Mutating an antibody Fv against an ArsR-type helix-turn-helix protein

The target is an HTH arsR-type domain-containing protein from Paracoccaceae, or possibly one domain of it: MKPSKTQERNAAFFNALSHRRRQMLCEILLKQGSNGLPYGALLYKSGLKTATLAHHLRFMDQGGILKRKQKGRETWISVDIAHLRNASIEFTQSVATV

The starting binder is an antibody Fv with these heavy and light variable domains: VH: EVQLVESGGGLVKPGGSLKLSCTASGFIVSDYQMSWVRQTPEKRLEWVAFIEDDEGKTYYPDTVKGRFTISRDNAENTLYLQMSSLKSEDTAIYYCARNYHYTPMYWGLGTTLTVSS VL: DIQMTQSPSSLSASLGGRVTITCKASQDIKINVAWYQHKPGKGPRLLIHYADLLGPGIPSRFSGSGSGRDYSFSISNLEPEDVATYYCLQYYSLNSFGAGTKLELK

Modelled complex:
């Protein structure tokens, strides 16, 4: 039996938030609101090495919780607040029908 | 410990050439963005050259483009600024810097270039 | 070319006091601003980058703020070691420095 597309998206969403470093990154970015941070500022605030940040950001991208926008010579990273909210509600609602 | 030591400054006549060196210790030059910044006699700071990490793409302001060349030697762990067609306006203290995302973060003490007849 | 208009050009303040220096960019620089301290015979010292992030080893009595085109830098609890010239830098497009602010003690 093959998982549904909804189950695959939900798994990626929870995996995006399943690590203490990704929780930390999410909190840093949420404090910035819809504007987010330039990549270099996020790297500096996180205290992570470049490869480690890139690793965690890939998982968060796969979960659909980030937005990226090029501004000048840097990519700006923010939380997709609407998606974060909607994915959380969808799973909670499936539990509520039990 | 990050250290940057500039050398090669001196007195040059207008139209002359000079090559500045910056020896780095505590890090590998090719792993970082590096820049040259100068302080004029009027106490203005001016960026004059920038080299990316990795592939080493270079950038210059229009005031020095075509006359100045930033380069590095990974075997000697040294950054260079080759200057030609020097003008009196190029008289300054020249600083080598290691950047963090386009911002000079660690600086040397500088070396002085004087361009005078 | 992005111009950085720094003011004032000089100021005088008392030990233990607070000073504020401003820079206005000719266009929106998306918080790509840094602040430097420079003393004769030394290389410049990075104090603040990304508008409000402290550089390595910089004490919290230095602070920065701003957005868009308008940026401020402050020193609180002034010490004798703070006598220096201070510069802003934009790094949104190439690099441009402000003209500098000379800080003296009364």
């Amino acid at each position: 039996m093959k998982p549904s597309k909804t189950q695959e998206r939900n798994a990626a969403f929870f995996n995006a938030l399943s690590h203490r470093r990704r929780q930390m990154l999410c909190e840093i970015l949420l404090k910035q609101g819809s504007n987010g941070l330039p990549y270099g500022a996020l790297l500096y605030k996180s205290g992570l090495k470049t490869a480690t940040l890139a690793h965690h950001l890939r998982f968060m991208d796969q979960g659909g919780i980030l937005k990226r926008k090029q501004k000048g010579r840097e990519t700006w990273i923010s939380v997709d607040i609407a998606h974060l909210r909607n994915a959380s509600i969808e799973f909670t609602q499936s539990v509520a029908t039990v | 410990e990050v250290q940057l030591v500039e050398s090669g400054g001196g007195l040059v006549k207008p139209g002359g050439s000079l090559k500045l060196s910056c020896t780095a210790s505590g890090f590998i030059v090719s792993d970082y963005q590096m820049s040259w910044v100068r302080q004029t006699p009027e106490k203005r700071l001016e960026w004059v050259a920038f080299i990316e990490d990795d592939e080493g793409k270079t950038y210059y302001p229009d005031t020095v483009k075509g006359r100045f060349t930033i380069s590095r030697d990974n075997a000697e762990n040294t950054l260079y600024l080759q200057m030609s067609s020097l003008k009196s306006e190029d008289t300054a203290i020249y600083y080598c810097a290691r950047n963090y995302h386009y911002t000079p973060m660690y600086w040397g003490l500088g070396t002085t270039l004087t361009v005078s007849s | 070319d992005i111009q950085m208009t720094q003011s004032p050009s000089s100021l005088s303040a008392s030990l233990g006091g607070r000073v504020t220096i401003t820079c206005k960019a000719s266009q929106d620089i998306k918080i790509n601003v840094a602040w430097y301290q420079h003393k004769p015979g030394k290389g410049p010292r990075l104090l603040i980058h990304y508008a409000d992030l402290l550089g390595p080893g910089i004490p919290s009595r230095f602070s920065g703020s701003g957005s868009g085109r308008d940026y401020s830098f402050s020193i609180s609890n002034l010490e004798p070691e703070d006598v220096a010239t201070y510069y802003c830098l934009q790094y949104y497009s190439l690099n441009s420095f402000g003209a500098g602010t000379k800080l003296e003690l009364k």

Binder residues carry the prefix H: or L: for their chain, and target residues carry none. Numbering runs sequentially along each chain. All structures and effects on binding here are computed predictions, not laboratory measurements.

The site has two parts. On the target's Pro38 and the helix after it, L:Tyr50 covers Pro38, Gly40 and Ala41, while H:Tyr100, L:His49, L:Leu53 and L:Leu54 gather around Tyr44. Along the strands and loop from Lys71 to Trp76, L:Tyr92 meets Lys71 and Gly72, H:Tyr102 and L:Tyr91 meet Arg73, and L:Lys30 and L:Ile31 rest on Trp76. Each mutant is made from and compared with the parent, the best design so far.

What is expected of a mutant with valine in place of H:Tyr102 and serine in place of L:Tyr92? Predicted binding is likely impaired, and the parent stays. H:Tyr102 lies against Arg73, while L:Tyr92 covers Lys71 and Gly72 and hydrogen-bonds to the Gly72 backbone. The mutant has no reliable pose. Smaller side chains may leave this loop poorly covered, though neither mutation can be blamed alone.

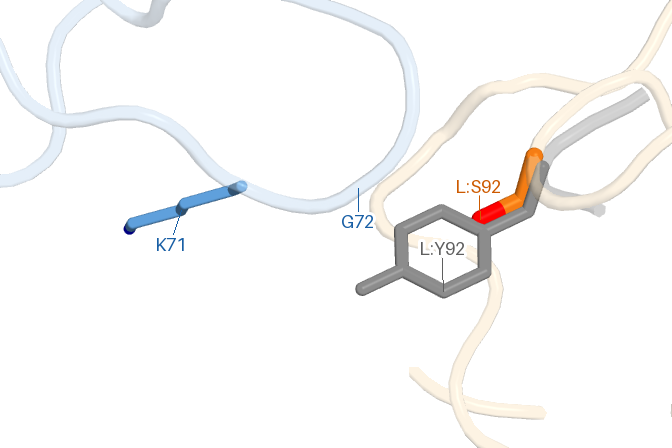
Serine in place of L:Tyr92 near target Lys71 and Gly72, with the old side chain gray, the new one orange and the target residues blue. Here and below, any dashes link polar atoms that lie close in one sampled model; the text follows the consensus of the predictions, so the two can differ.

How does tryptophan in place of L:Tyr91 affect the binder? It is predicted to underperform the parent badly, with no dependable placement on the target, and is dropped. The tyrosine hydrogen-bonds to Arg73 through its own backbone, which tryptophan also has, so the contacts do not explain the loss.

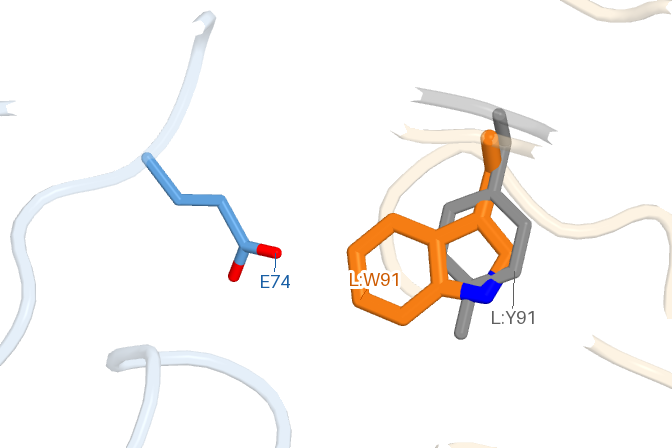
Tryptophan in place of L:Tyr91, laid onto the parent's pose, with target Glu74.

What happens to binding when the binder carries threonine in place of H:Ile28? Predicted binding probably stays level, and the parent is retained. Neither residue at this position in the first heavy-chain loop makes steady contact with the target, which plausibly explains why added polarity matters so little.

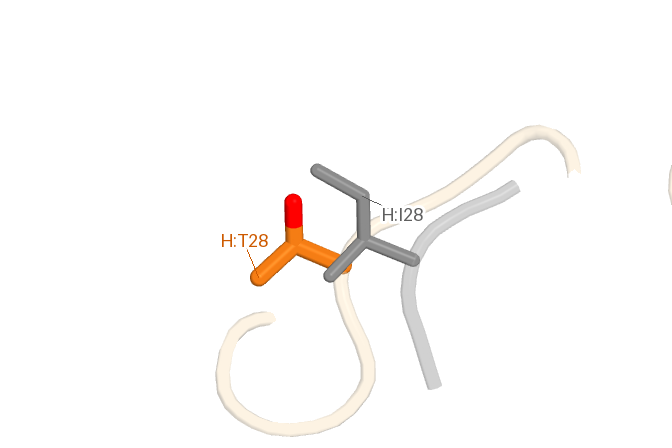
Threonine in place of H:Ile28, with no target residue close enough to draw.

Is a mutant with aspartate in place of H:Tyr100 and isoleucine in place of L:Tyr92 a tighter or a looser binder? Much looser, by prediction, and it is discarded. In the parent, H:Tyr100 presses on Gly40 and Tyr44 and hydrogen-bonds to their backbones, while L:Tyr92 holds the Gly72 loop. The mutant cannot be placed with confidence, perhaps because it gives up an aromatic ring on both parts of the site at once.

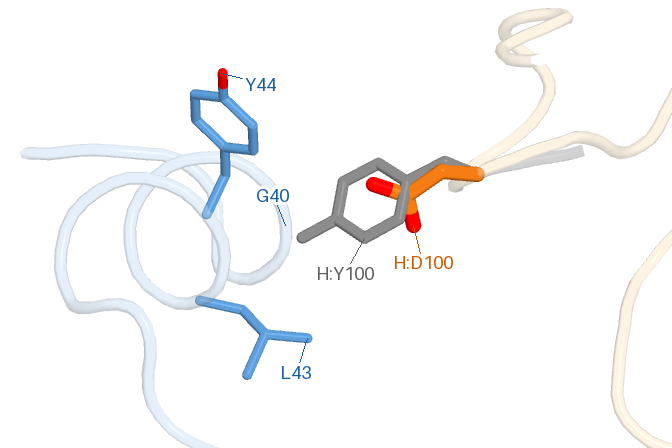
Aspartate in place of H:Tyr100, with target Gly40, Leu43 and Tyr44.

What happens with glutamate in place of L:Gly55 and isoleucine in place of L:Leu94? Modelled binding likely goes down steeply, so neither is kept. L:Gly55 only grazes Tyr44, as L:Leu94 does Arg73, and the mutant's pose is uncertain. Such faint contacts explain little, although replacing glycine can strain a loop or crowd its neighbours.

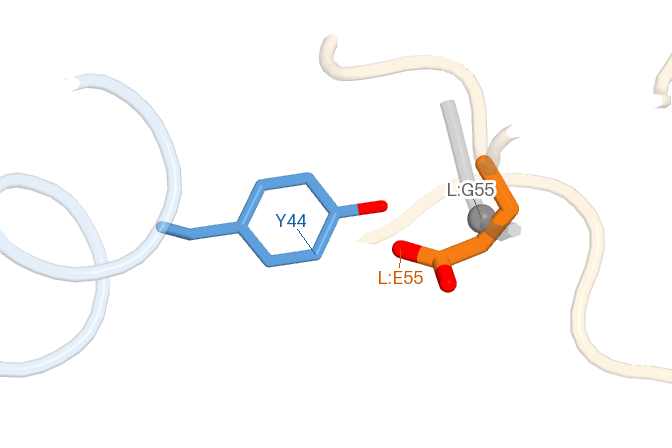
Glutamate in place of L:Gly55, laid onto the parent's pose, with target Tyr44.

What is the expected outcome of glutamine in place of H:Tyr102 and aspartate in place of L:Leu54? Computed binding is likely much impaired, and the parent stands. H:Tyr102 offers Arg73 an aromatic surface, and the L:Leu54 backbone hydrogen-bonds to Tyr44. No trustworthy pose emerges for the mutant. Losing the ring may hurt, or the new charge may disturb the loop that presents that backbone.

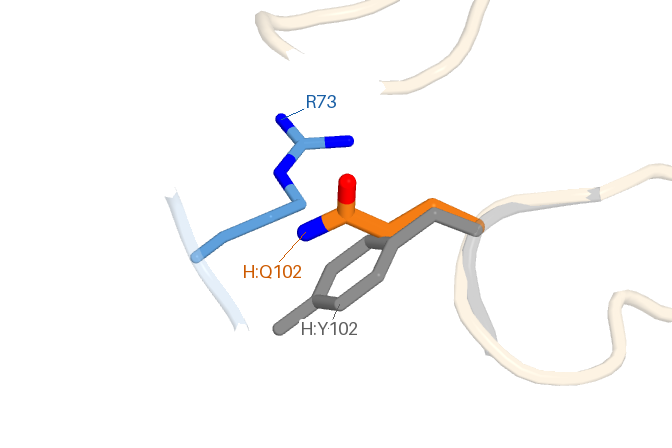
Glutamine in place of H:Tyr102, laid onto the parent's pose, with target Arg73.

How does the binder fare with leucine in place of L:Asn95? It is expected to fall far short of the parent and is set aside. This asparagine in the third light-chain loop only brushes Arg73, and the mutant has no settled pose, so the cause is unclear. A polar amide may suit the surroundings of an arginine better than a hydrocarbon does.

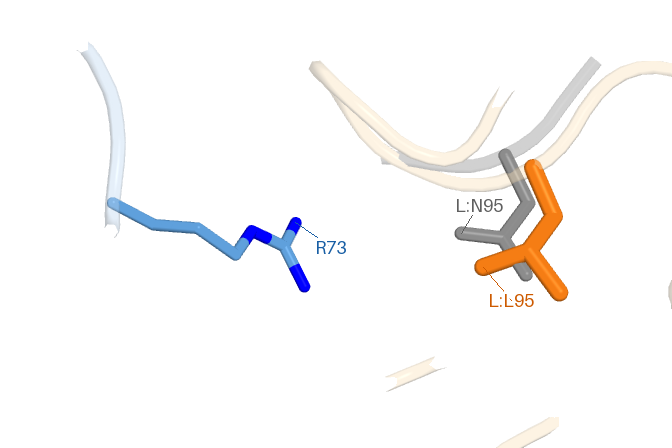
Leucine in place of L:Asn95, with target Arg73.

What happens to binding when the binder carries serine in place of L:Tyr50? Predicted binding deteriorates sharply, and tyrosine stays. From the second light-chain loop, it spans Pro38, Gly40, Ala41 and Glu74 and hydrogen-bonds to Glu74, joining both parts of the site. The mutant finds no convincing pose. Serine retains a hydroxyl but presumably lacks the reach and surface to make that bridge.

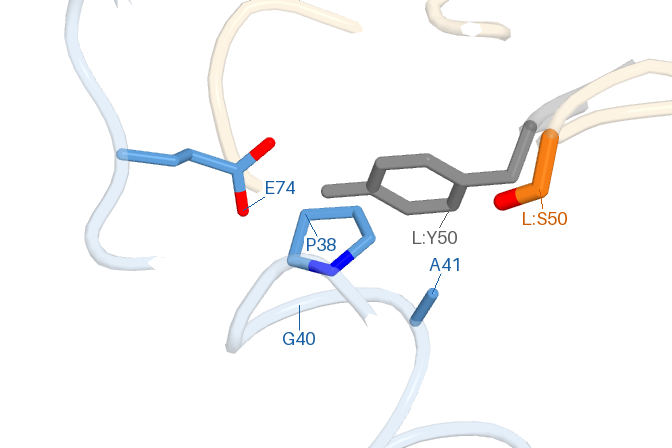
Serine in place of L:Tyr50, laid onto the parent's pose, with target Pro38, Gly40, Ala41 and Glu74.

Is binding tighter or looser with leucine in place of H:Met105 and isoleucine in place of L:His49? Far looser, as modelled, and both are dropped. The framework residue L:His49 lies against Tyr44, which H:Met105 scarcely reaches, and the mutant's placement is doubtful. Branched side chains may fit poorly around that ring, but the two effects cannot be separated.

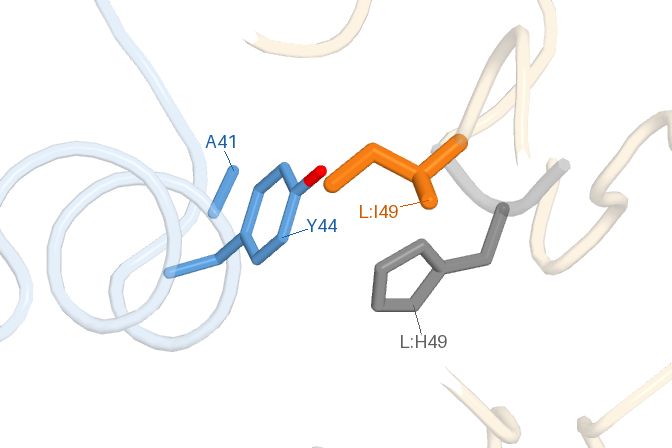
Isoleucine in place of L:His49, with target Ala41 and Tyr44.

What happens with arginine in place of L:Ile31 and glutamate in place of L:Gly55? Predicted binding likely goes far down, with no reliable pose, and the parent is unchanged. L:Ile31 nestles against Pro38 and Trp76, a largely nonpolar patch that may accept a charge poorly. However, the same glutamate appears in an earlier losing pair, so arginine need not be the cause.

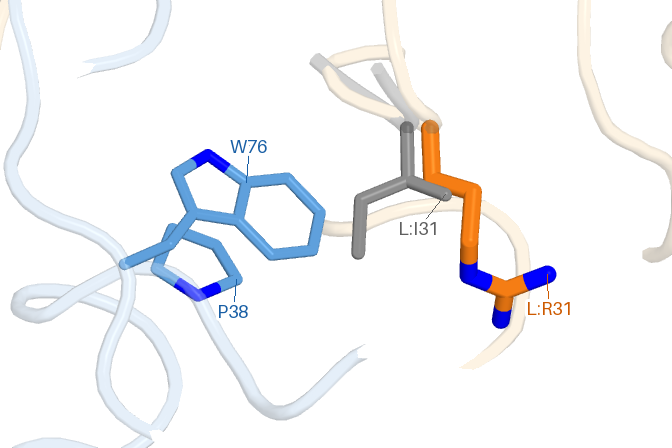
Arginine in place of L:Ile31, laid onto the parent's pose, with target Pro38 and Trp76.

What is expected of glutamate in place of L:Lys30? Predicted binding is likely improved, and this mutant becomes the parent. The lysine, in the first light-chain loop, leans on Trp76. Glutamate keeps that contact and also reaches Lys71, forming a salt bridge. The gain plausibly comes from putting a negative charge beside the target's positive one while preserving the packing.

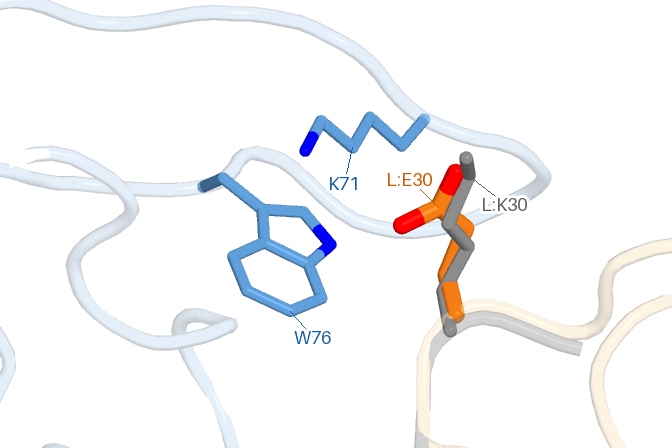
Glutamate in place of L:Lys30, with target Lys71 and Trp76.

How does aspartate in place of L:Tyr92 affect the binder? It is predicted to underperform the parent by a wide margin and is rejected. Tyrosine covers Lys71 and Gly72 and bonds to the Gly72 backbone, whereas the mutant has no dependable pose. A negative charge near Lys71 apparently cannot make up for the ring's broad surface here.

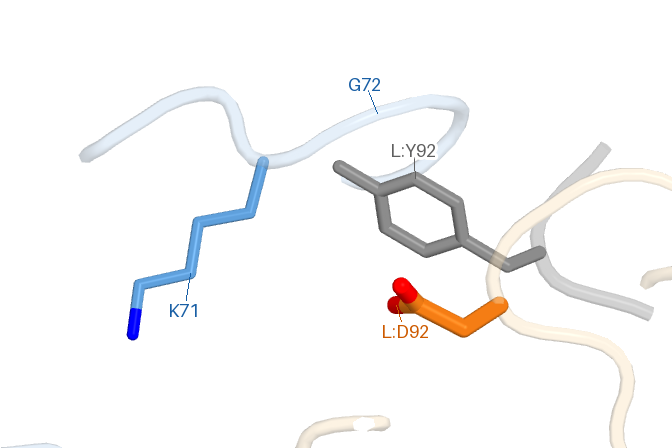
Aspartate in place of L:Tyr92, with target Lys71 and Gly72.

What happens when the binder carries tryptophan in place of L:Tyr91 and lysine in place of L:Leu94? Modelled binding probably improves, and both pass into the new parent. The old residues only graze Arg73 in the outgoing parent. Now L:Trp91 hydrogen-bonds to Glu74, the L:Lys94 backbone bonds to Arg73, and H:His101 gains contact with Tyr39 and Glu74. Since this tryptophan fares badly alone in the starting design, its fit seems to depend on L:Lys94, L:Glu30 or both.

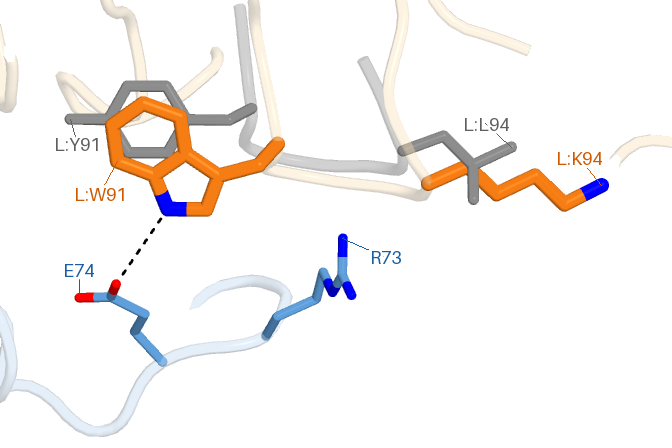
Tryptophan in place of L:Tyr91 and lysine in place of L:Leu94, with target Arg73 and Glu74.

Is binding tighter or looser with tryptophan in place of L:Tyr50? Much looser, by prediction, so the parent stays. Tyrosine still links Pro38 and the helix to Glu74, while the mutant cannot be placed reliably. The larger ring may crowd this spot or miss the Glu74 hydrogen bond. With serine also losing, the position appears to need tyrosine's particular size and reach.

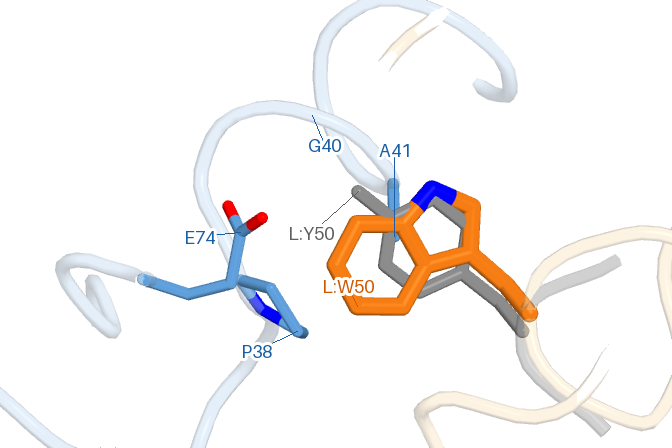
Tryptophan in place of L:Tyr50, with target Pro38, Gly40, Ala41 and Glu74.

What happens with lysine in place of H:Tyr100 and isoleucine in place of L:Leu53? Computed binding likely goes down, and neither is kept. H:Tyr100 rests on Leu43 and Tyr44 and bonds to the Tyr44 backbone, but lysine only skims Tyr44. Isoleucine keeps leucine's contacts with Ala41, Tyr44 and Lys45. The lost ring is therefore the likelier cause, though it is not tested alone.

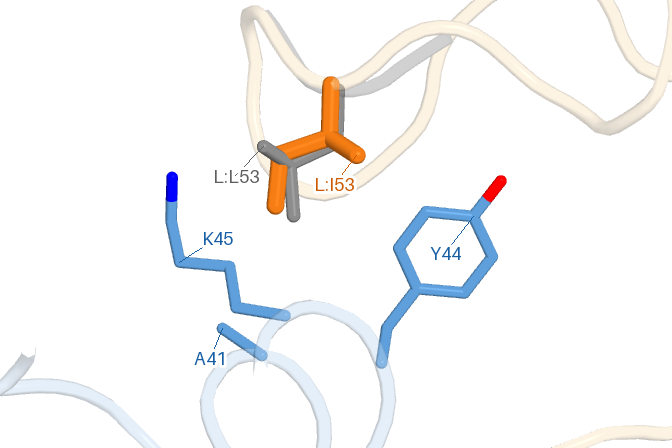
Isoleucine in place of L:Leu53, with target Ala41, Tyr44 and Lys45.

What is expected of phenylalanine in place of both H:Tyr100 and L:Tyr92? Predicted binding is likely improved, and both are kept. The hydroxyl bonds to the Tyr44 and Gly72 backbones disappear, as does the packing of H:His101 against Glu74. Yet H:Phe100 covers Gly40 as well as Leu43 and Tyr44, and L:Phe92 stays on Lys71 and Gly72, retaining the backbone-to-backbone bond with Arg73. The rings seem to matter more than the hydroxyls, although neither mutation earns the credit alone.

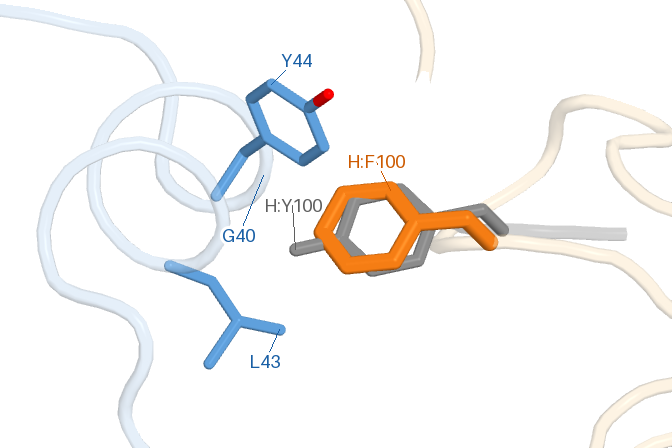
Phenylalanine in place of H:Tyr100, with target Gly40, Leu43 and Tyr44.

This mutant is the best overall, with a confidently modelled interface and far better predicted binding than the start. It carries H:Phe100, L:Glu30, L:Trp91, L:Phe92 and L:Lys94: VH: EVQLVESGGGLVKPGGSLKLSCTASGFIVSDYQMSWVRQTPEKRLEWVAFIEDDEGKTYYPDTVKGRFTISRDNAENTLYLQMSSLKSEDTAIYYCARNFHYTPMYWGLGTTLTVSS VL: DIQMTQSPSSLSASLGGRVTITCKASQDIEINVAWYQHKPGKGPRLLIHYADLLGPGIPSRFSGSGSGRDYSFSISNLEPEDVATYYCLQWFSKNSFGAGTKLELK

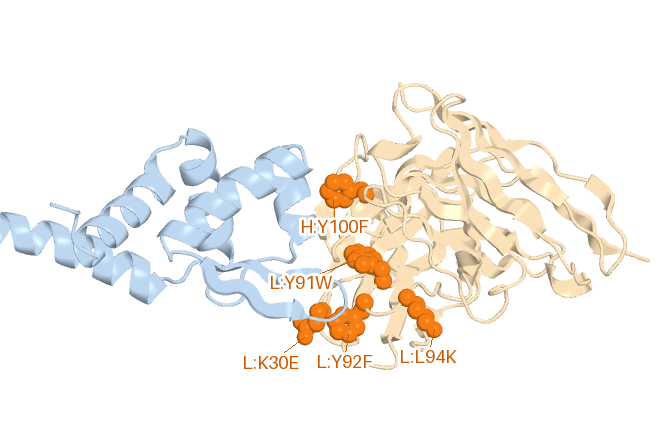
The final complex, with the target pale blue, the binder pale orange and side chains that differ from the start as orange spheres.

On the target's helix, the predictions favor an aromatic ring at H:100 and tyrosine at L:50 to bridge across to Glu74, with L:His49, L:Leu53 and the L:Leu54 backbone surrounding Tyr44. On the strands and loop, they favor glutamate at L:30 opposite Lys71, a ring at L:92 over Lys71 and Gly72, and L:Trp91 together with L:Lys94 beside Glu74 and Arg73. H:His101 and H:Tyr102 add ring surface, and nonpolar L:Ile31 covers Pro38 and Trp76.

The predictions disfavor shrinking or enlarging L:Tyr50, removing the ring at L:92, introducing L:Trp91 alone, or putting leucine in place of L:Asn95, which ends up hydrogen-bonded to Arg73. Less certainly, since the evidence comes from paired mutations, they also disfavor losing the ring at H:100, H:102 or L:49 and adding charge at L:31, L:54 or L:55.